A phenylalanine on a loop stands out at this site on the archaeal large ribosomal subunit protein uL5, and a 70-residue helical minibinder gathers side chains around its ring. All structures and binding effects described here come from computation, not from measurement.

Target sequence: MEQVTKQNPMRNVRIAKVTVNIGLGESGERLQKAYQLVEELTGAKPVYTKAKKSIKEFDVRKGAPIGVMVTLRDEKAEEFLKRVLAAVNYKIKASSFDKHGNVSFGIAEHVVIPGTRYDPEVGIFGLDVAITFERPGFRVSRRKRQKSRIPDSVRVRKEEAMKFLTENFGVTIV

Starting binder: MTRVQRYVEKFRRYFERLLRRRRNPVARAELRELIAELAKYENEKSFLFVKYVLLQRLINFLWFYGDDDQ

Structure prediction before any mutation:
Amino acid sequence: MEQVTKQNPMRNVRIAKVTVNIGLGESGERLQKAYQLVEELTGAKPVYTKAKKSIKEFDVRKGAPIGVMVTLRDEKAEEFLKRVLAAVNYKIKASSFDKHGNVSFGIAEHVVIPGTRYDPEVGIFGLDVAITFERPGFRVSRRKRQKSRIPDSVRVRKEEAMKFLTENFGVTIV
Amino acid sequence: MTRVQRYVEKFRRYFERLLRRRRNPVARAELRELIAELAKYENEKSFLFVKYVLLQRLINFLWFYGDDDQ
């Protein structure tokens, strides 16, 4: 399984998806405006997210729609990511990466994203962006030596995701 | 305490409860940052602004890391 010295594993790392989320914690008109905003920002149709548990301290009821999310893939994901990285000055904390290189960052006010304008009818929202990485499985299928389910050598590592973002998106890891 | 300060303290207690129960080091690091961020809002004048900012922080955290360490 250390038999991939001919190929650079970093050349196989790619973005599986980019997820955009606004978690409001309440239903109603503001949530509908968040839905509008996410659709406008991303060009994709978002979905409402529902509370999985009640949180009485904050008046959140199980099953209530309290947020908006959308998943972007392929070209839309990369185009949107470039815009939101500009909003955070291309800086991502090392502590925001998990051991598989998945990373999230927040944008406190959506209006700092290039190409947006302030609309007083919609207001200002904070949003979170998550990047999920993957490695195509062609190496696993070529190597039938160990037919285990998901070996660690196939999973994206933190350092690989960081290098991918630095090299391809100009990100500075802080 | 002002209404804003009471609300911020409510979030502080909740985030500290989550921090005591979590084992995931990434989630723990995020919770510590959220707790430290709360000081920024203690002197804010707008209750609704603080409410929505902090609710978004909580719901986004739960979306990424879940509310369950069990």

That phenylalanine is target F58, and it lies against binder K10, F11 and Y14 from helix 1 and L55 and L58 from helix 3. Helix 3 also meets the target's backbone at G23 and G126 and crosses the strands bearing N21 and D128, while helix 2 reaches target K93, F97 and D98. Each variant is compared with the reference, the best design up to that point.

## Position 23

Changing R to S at position 23 leaves computed binding about level. Neither side chain makes a lasting contact with the target from this binder loop, which probably explains the indifference. The starting design remains the reference.

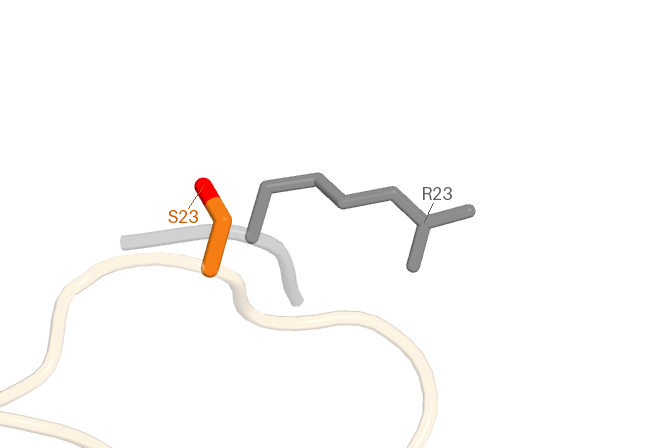
R to S at position 23, with the old side chain gray and the new one orange; target residues, blue in close-ups, are too distant to appear here. Here and below, any dashes link polar atoms that lie close in one sampled model; the description keeps to bonds found in a majority of the models.

## Positions 56 and 59

With Q to N at position 56 and I to M at position 59, the variant ranks higher. Both sit in helix 3. Binder Q56 hydrogen-bonds to the backbone of target G126, and the shorter N56 bonds to that of G23 as well. Binder I59 rests on target G23, G25 and I66, whereas M59 covers G23, L24, G25 and V60.

Hydrogen bonds from binder Y52 to target E26 and binder N60 to target D128 disappear. A closer fit to the glycine-rich surface may outweigh them, though this variant cannot apportion the credit. Both substitutions are carried forward.

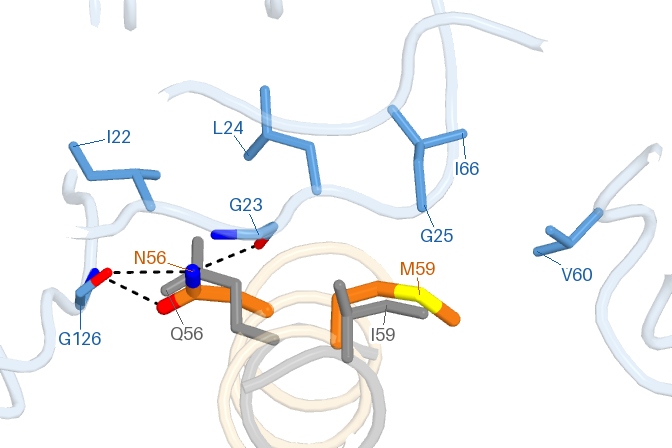
Q to N at position 56 and I to M at position 59, with target G23, L24, G25, V60, I66 and G126.

## Positions 33 and 67

Pairing E to D at position 33 with D to A at position 67 makes no appreciable difference to the ranking. The shorter acid in helix 2 keeps the salt bridge to target K93, while alanine in the binder's tail gives up the one to target K53. That second bridge appears dispensable. Neither substitution is kept.

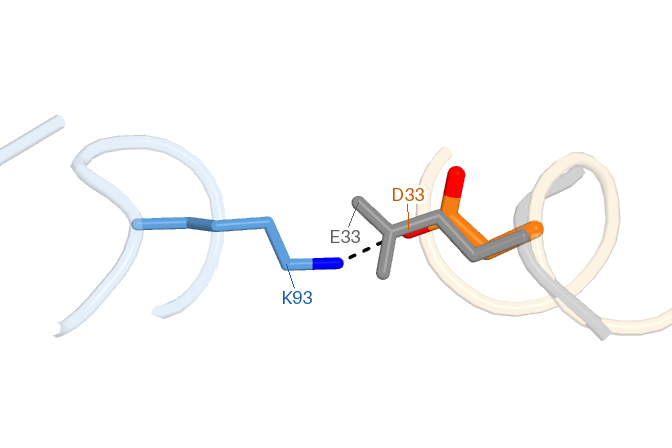
E to D at position 33, beside target K93.

## Position 7

The variant with Y to A at position 7 ranks about even with the reference. This helix 1 tyrosine only grazes target F58, so little seems to be lost when alanine falls short of the ring. Tyrosine stays.

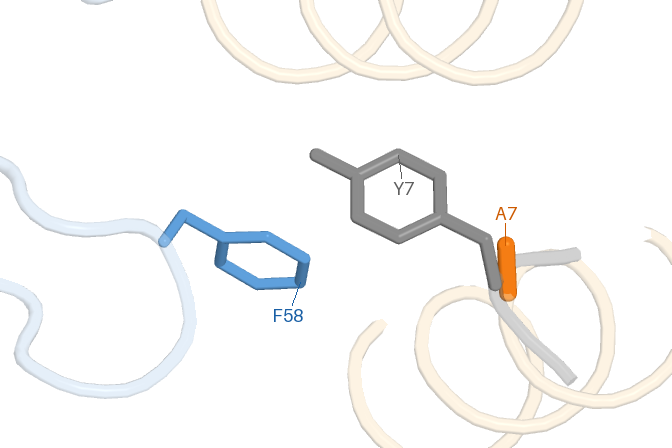
Y to A at position 7, near target F58.

## Position 63

Substituting W to A at position 63 is predicted to strengthen binding. The helix 3 tryptophan lies against target N21, T49 and M69, whereas alanine merely brushes N21. Elsewhere, binder F64 gains contact with target V129, and binder E30 forms a salt bridge to target K93 and a hydrogen bond to S96. Removing the bulky ring may let the binder settle better against the strands. This variant becomes the reference.

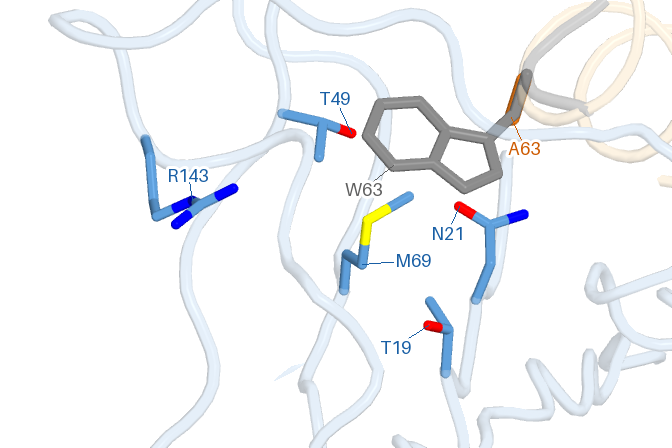
W to A at position 63, with target T19, N21, T49, M69 and R143.

## Positions 29 and 58

When A to T at position 29 accompanies L to V at position 58, computed binding goes down. Either residue at 29, in helix 2, just skims target S95. In helix 3, valine loses the leucine's contact with target F58. Binder Y14 also leaves target E57, and binder E30 loses its partners. Thinner packing around the phenylalanine is a plausible cause, but both new residues are also beta-branched, a shape that suits helices poorly. The pair is set aside.

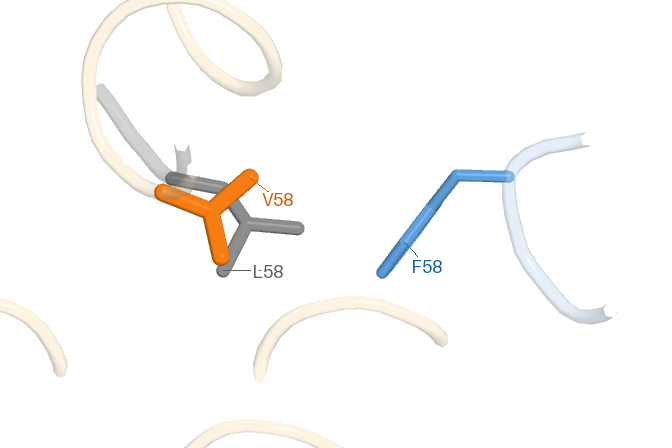
L to V at binder position 58, beside target F58.

## Positions 14 and 58

Together, Y to R at position 14 and L to F at position 58 leave the ranking essentially unchanged. Arginine trades the tyrosine's packing against target I55, E57 and F58 for a salt bridge to E57. The binder's new phenylalanine keeps contact with target F58 and adds I55, possibly making up for the missing tyrosine ring. The reference stands.

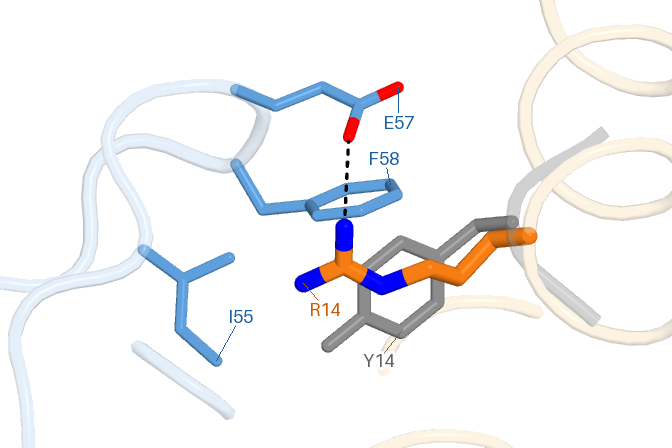
Y to R at position 14, with target I55, E57 and F58.

## Positions 11 and 60

A variant combining F to V at position 11 with N to Y at position 60 ranks far lower. In the reference, binder F11 leans on target F58, while binder N60 hydrogen-bonds to target N21 and the backbone of G23 and G126. The variant cannot be placed reliably on the target, so its contacts are unknown, and either substitution could be responsible. Both are dropped.

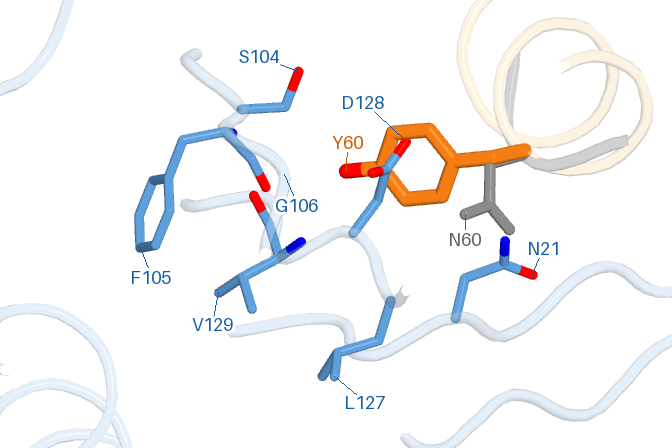
N to Y at position 60, overlaid on the reference pose near target N21, S104, L127, D128 and V129.

## Position 59

Going from M to I at position 59 is predicted to weaken binding. Isoleucine retains target G23 and G25 but exchanges L24 and V60 for I66, and neighboring binder N60 loses its bond to the backbone of target G126. Methionine's long, flexible chain seems to follow this surface better than a branched one. It stays, and the result suggests that it contributed to the earlier paired gain.

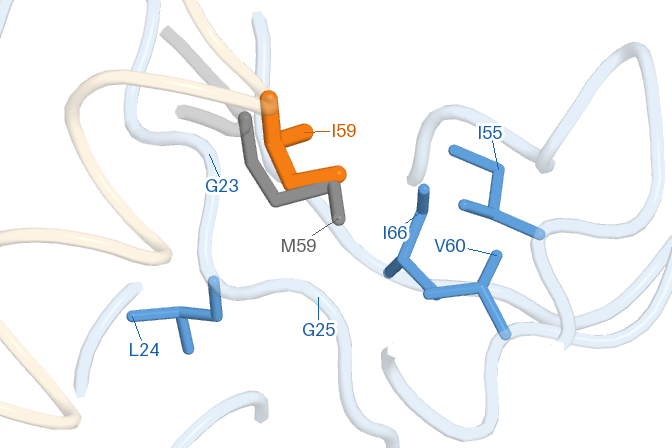
M to I at position 59, among target G23, L24, G25, V60 and I66.

## Position 64

Computed binding holds about steady with F to N at position 64. The helix 3 ring spreads over target N21, S104, D128, V129 and A130, and asparagine replaces that packing with a hydrogen bond to D128. This partly polar patch apparently accepts either arrangement. The reference keeps phenylalanine.

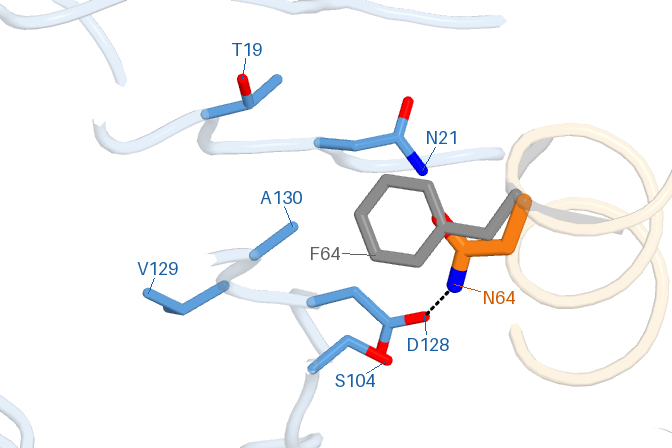
F to N at position 64, over target N21, S104, D128, V129 and A130.

## Position 26

With V to R at position 26, the design ranks lower. Valine in helix 2 sits against target S96 and D98. Arginine forms a salt bridge to D98, touches F97, and hydrogen-bonds to S104 and the S96 backbone. Meanwhile binder E30 loses target K93 and S96, and binder F64 loses target N21. Accommodating the long, charged side chain may cost more than its bonds return, and valine is retained.

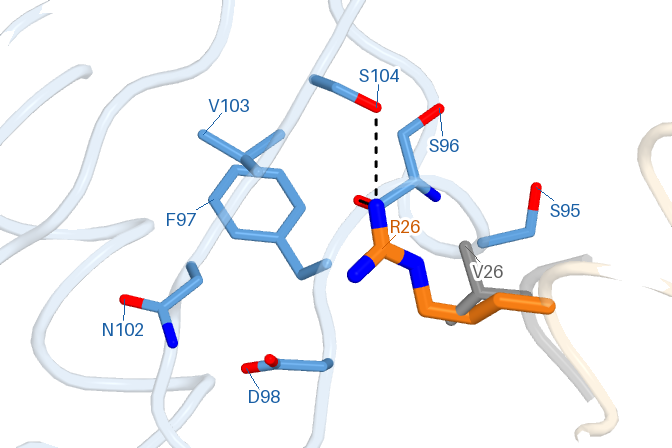
V to R at position 26, with target S96, F97, D98 and S104.

## Position 60

On its own, N to Y at position 60 sends computed binding sharply down. Again no dependable model of the complex emerges, so this substitution suffices to explain the earlier paired loss. The small amide in helix 3 bonds to target N21, G23 and G126 while resting against D128, and a tyrosine ring probably cannot fit that space. Asparagine stays.

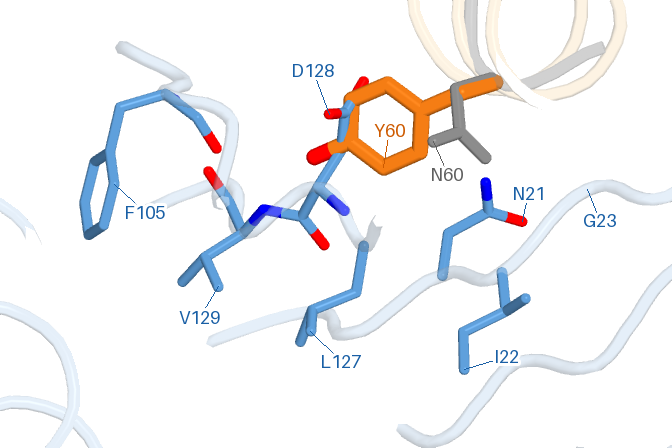
N to Y at position 60, overlaid on the reference pose near target N21, G23, L127 and D128.

## Position 57

The substitution R to S at position 57 is predicted to weaken binding greatly. This helix 3 arginine makes only glancing contact with target A108, and serine has no stable partner. Binder E30 and F64 shed some contacts, but these changes do not explain so large a drop. Arginine might support the binder's fold or supply useful positive charge, and it is kept.

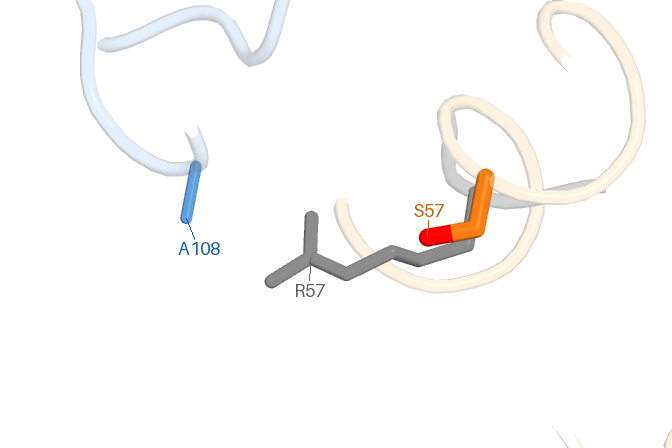
R to S at position 57, beside target A108.

## Position 30

Changing E to R at position 30 makes computed binding go up by a large margin. The helix 2 glutamate has a salt bridge to target K93 and a hydrogen bond to S96, and arginine gives these up for a light touch on target D128. Contacts alone do not account for the gain. One possibility is that positive charge suits the surroundings of the acidic D128 better than negative charge does. This is the new reference.

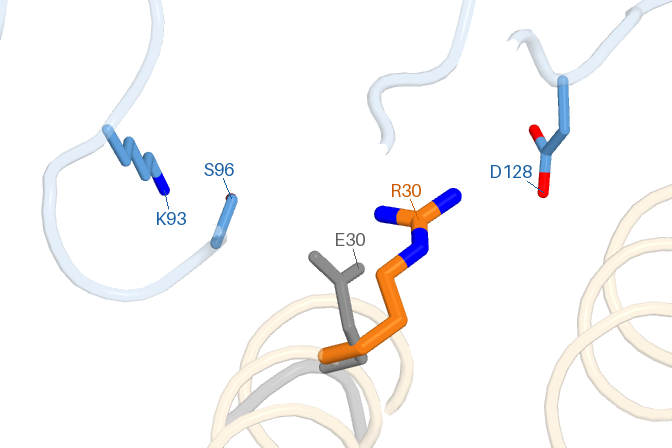
E to R at position 30, with target K93, S96 and D128.

## Position 49

F to R at position 49 ranks alongside the reference. Neither residue engages the target consistently from this part of helix 3, which may be why such different chemistry is tolerated. The substitution is not adopted.

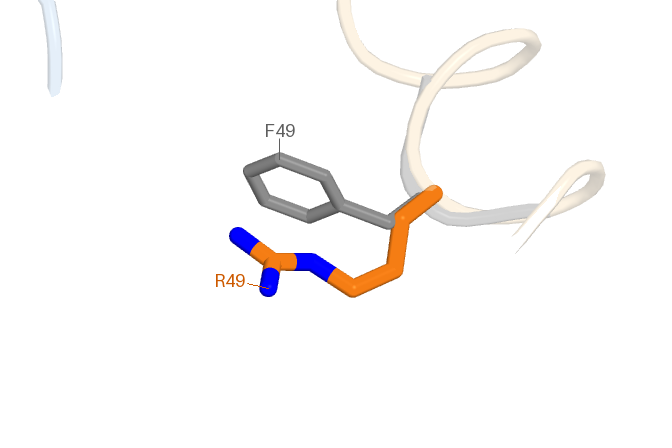
F to R at position 49, with no target residue near enough to show.

## Position 59

The variant carrying M to V at position 59 ranks much lower. Valine touches target G23 and I66, losing the methionine's reach to L24, G25 and V60. With isoleucine's milder loss, this suggests that branched side chains cover less of the patch as they shorten. Methionine remains.

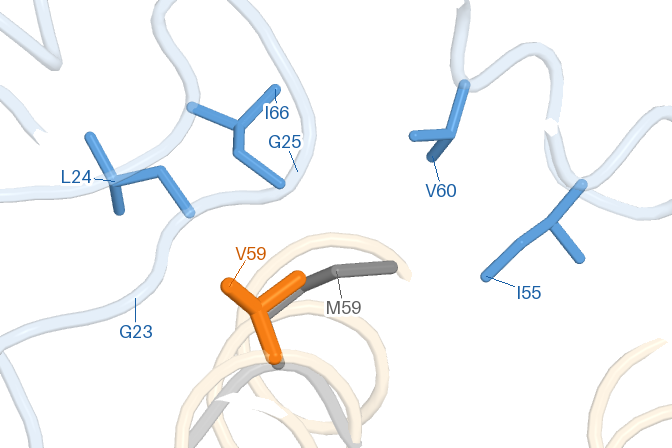
M to V at position 59, among target G23, L24, G25, V60 and I66.

## Position 26

In a reference that now has arginine at 30, V to R at position 26 is predicted to weaken binding severely. Where valine simply rests on target S96 and D98, arginine again bonds to S96, D98 and S104, and it presses against F97 and V103. There are no binder E30 contacts to lose this time, so crowding is a better shared explanation, perhaps worsened by repulsion between binder R26 and R30. Valine is kept.

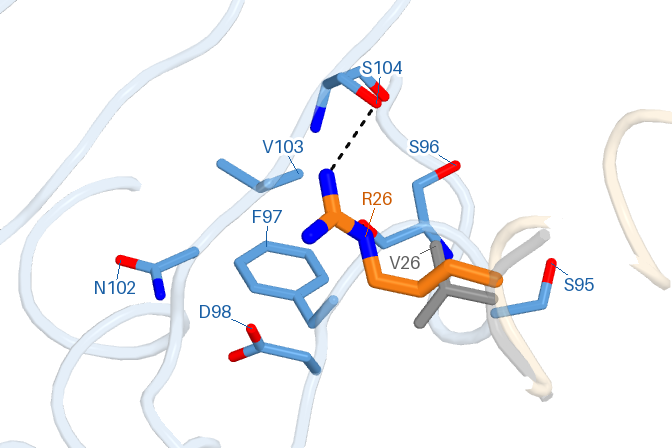
V to R at position 26, with target S96, F97, D98, V103 and S104.

## Position 56

Computed binding goes far down with N to E at position 56. Glutamate keeps a bond to the backbone of target G126, touches L24 and F125, and forms a salt bridge to target R30. However, the asparagine's bond to target G23 is gone, as is that from binder N60 to target G126. An amide can both donate and accept hydrogen bonds, while a carboxylate only accepts, which probably suits this backbone less well. The substitution is rejected.

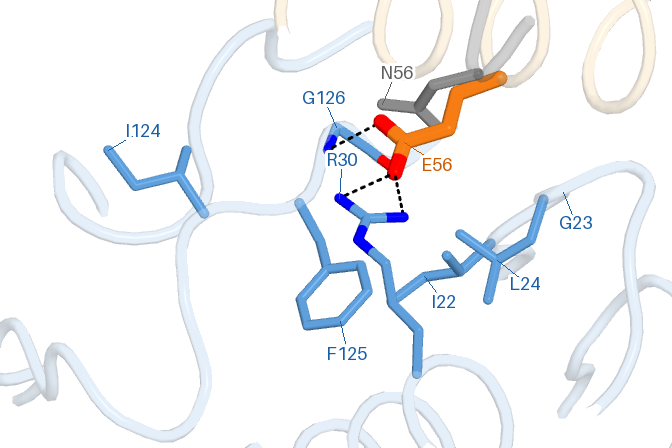
N to E at position 56, with target G23, L24, R30, F125 and G126.

## The resulting design and what the target favors

The best design ranks far higher than the start, and its interface is modelled with confidence. It carries E to R at position 30, Q to N at position 56, I to M at position 59 and W to A at position 63.

Final sequence: MTRVQRYVEKFRRYFERLLRRRRNPVARARLRELIAELAKYENEKSFLFVKYVLLNRLMNFLAFYGDDDQ

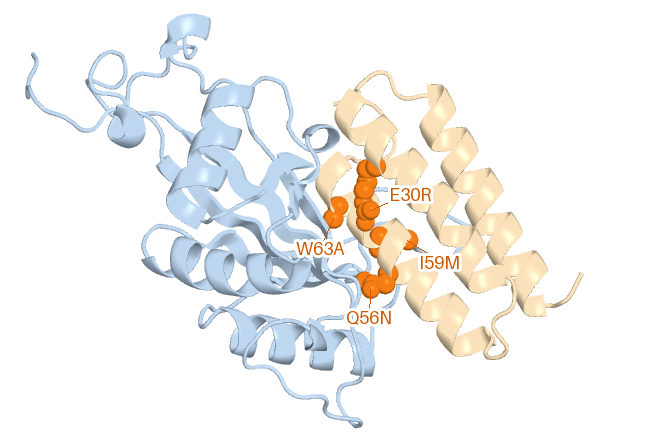
The whole complex, with the target pale blue, the binder pale orange and the side chains that differ from the start as orange spheres.

The predictions favor an interface centered on binder helix 3, with small amides at 56 and 60 bonding to the backbone of target G23 and G126, and methionine at 59 stretching across to target L24 and V60. Around target F58, the models retain aromatic and aliphatic packing from binder positions 11, 14, 55 and 58, with some room for exchange. They also prefer alanine to tryptophan at binder position 63, compact valine at 26, and arginine at 30 and 57, although direct contacts say little about why those arginines matter. Binder positions 7, 23, 33, 49, 64 and 67 tolerate the substitutions tried.

For predicted binding, the choices to avoid are tyrosine at 60, glutamate at 56, beta-branched residues at 59, serine at 57, arginine at 26, and threonine at 29 combined with valine at 58. Added salt bridges are an unreliable guide at this site, where the predictions favor side chains that fit the space and preserve the hydrogen bonds to the target's backbone.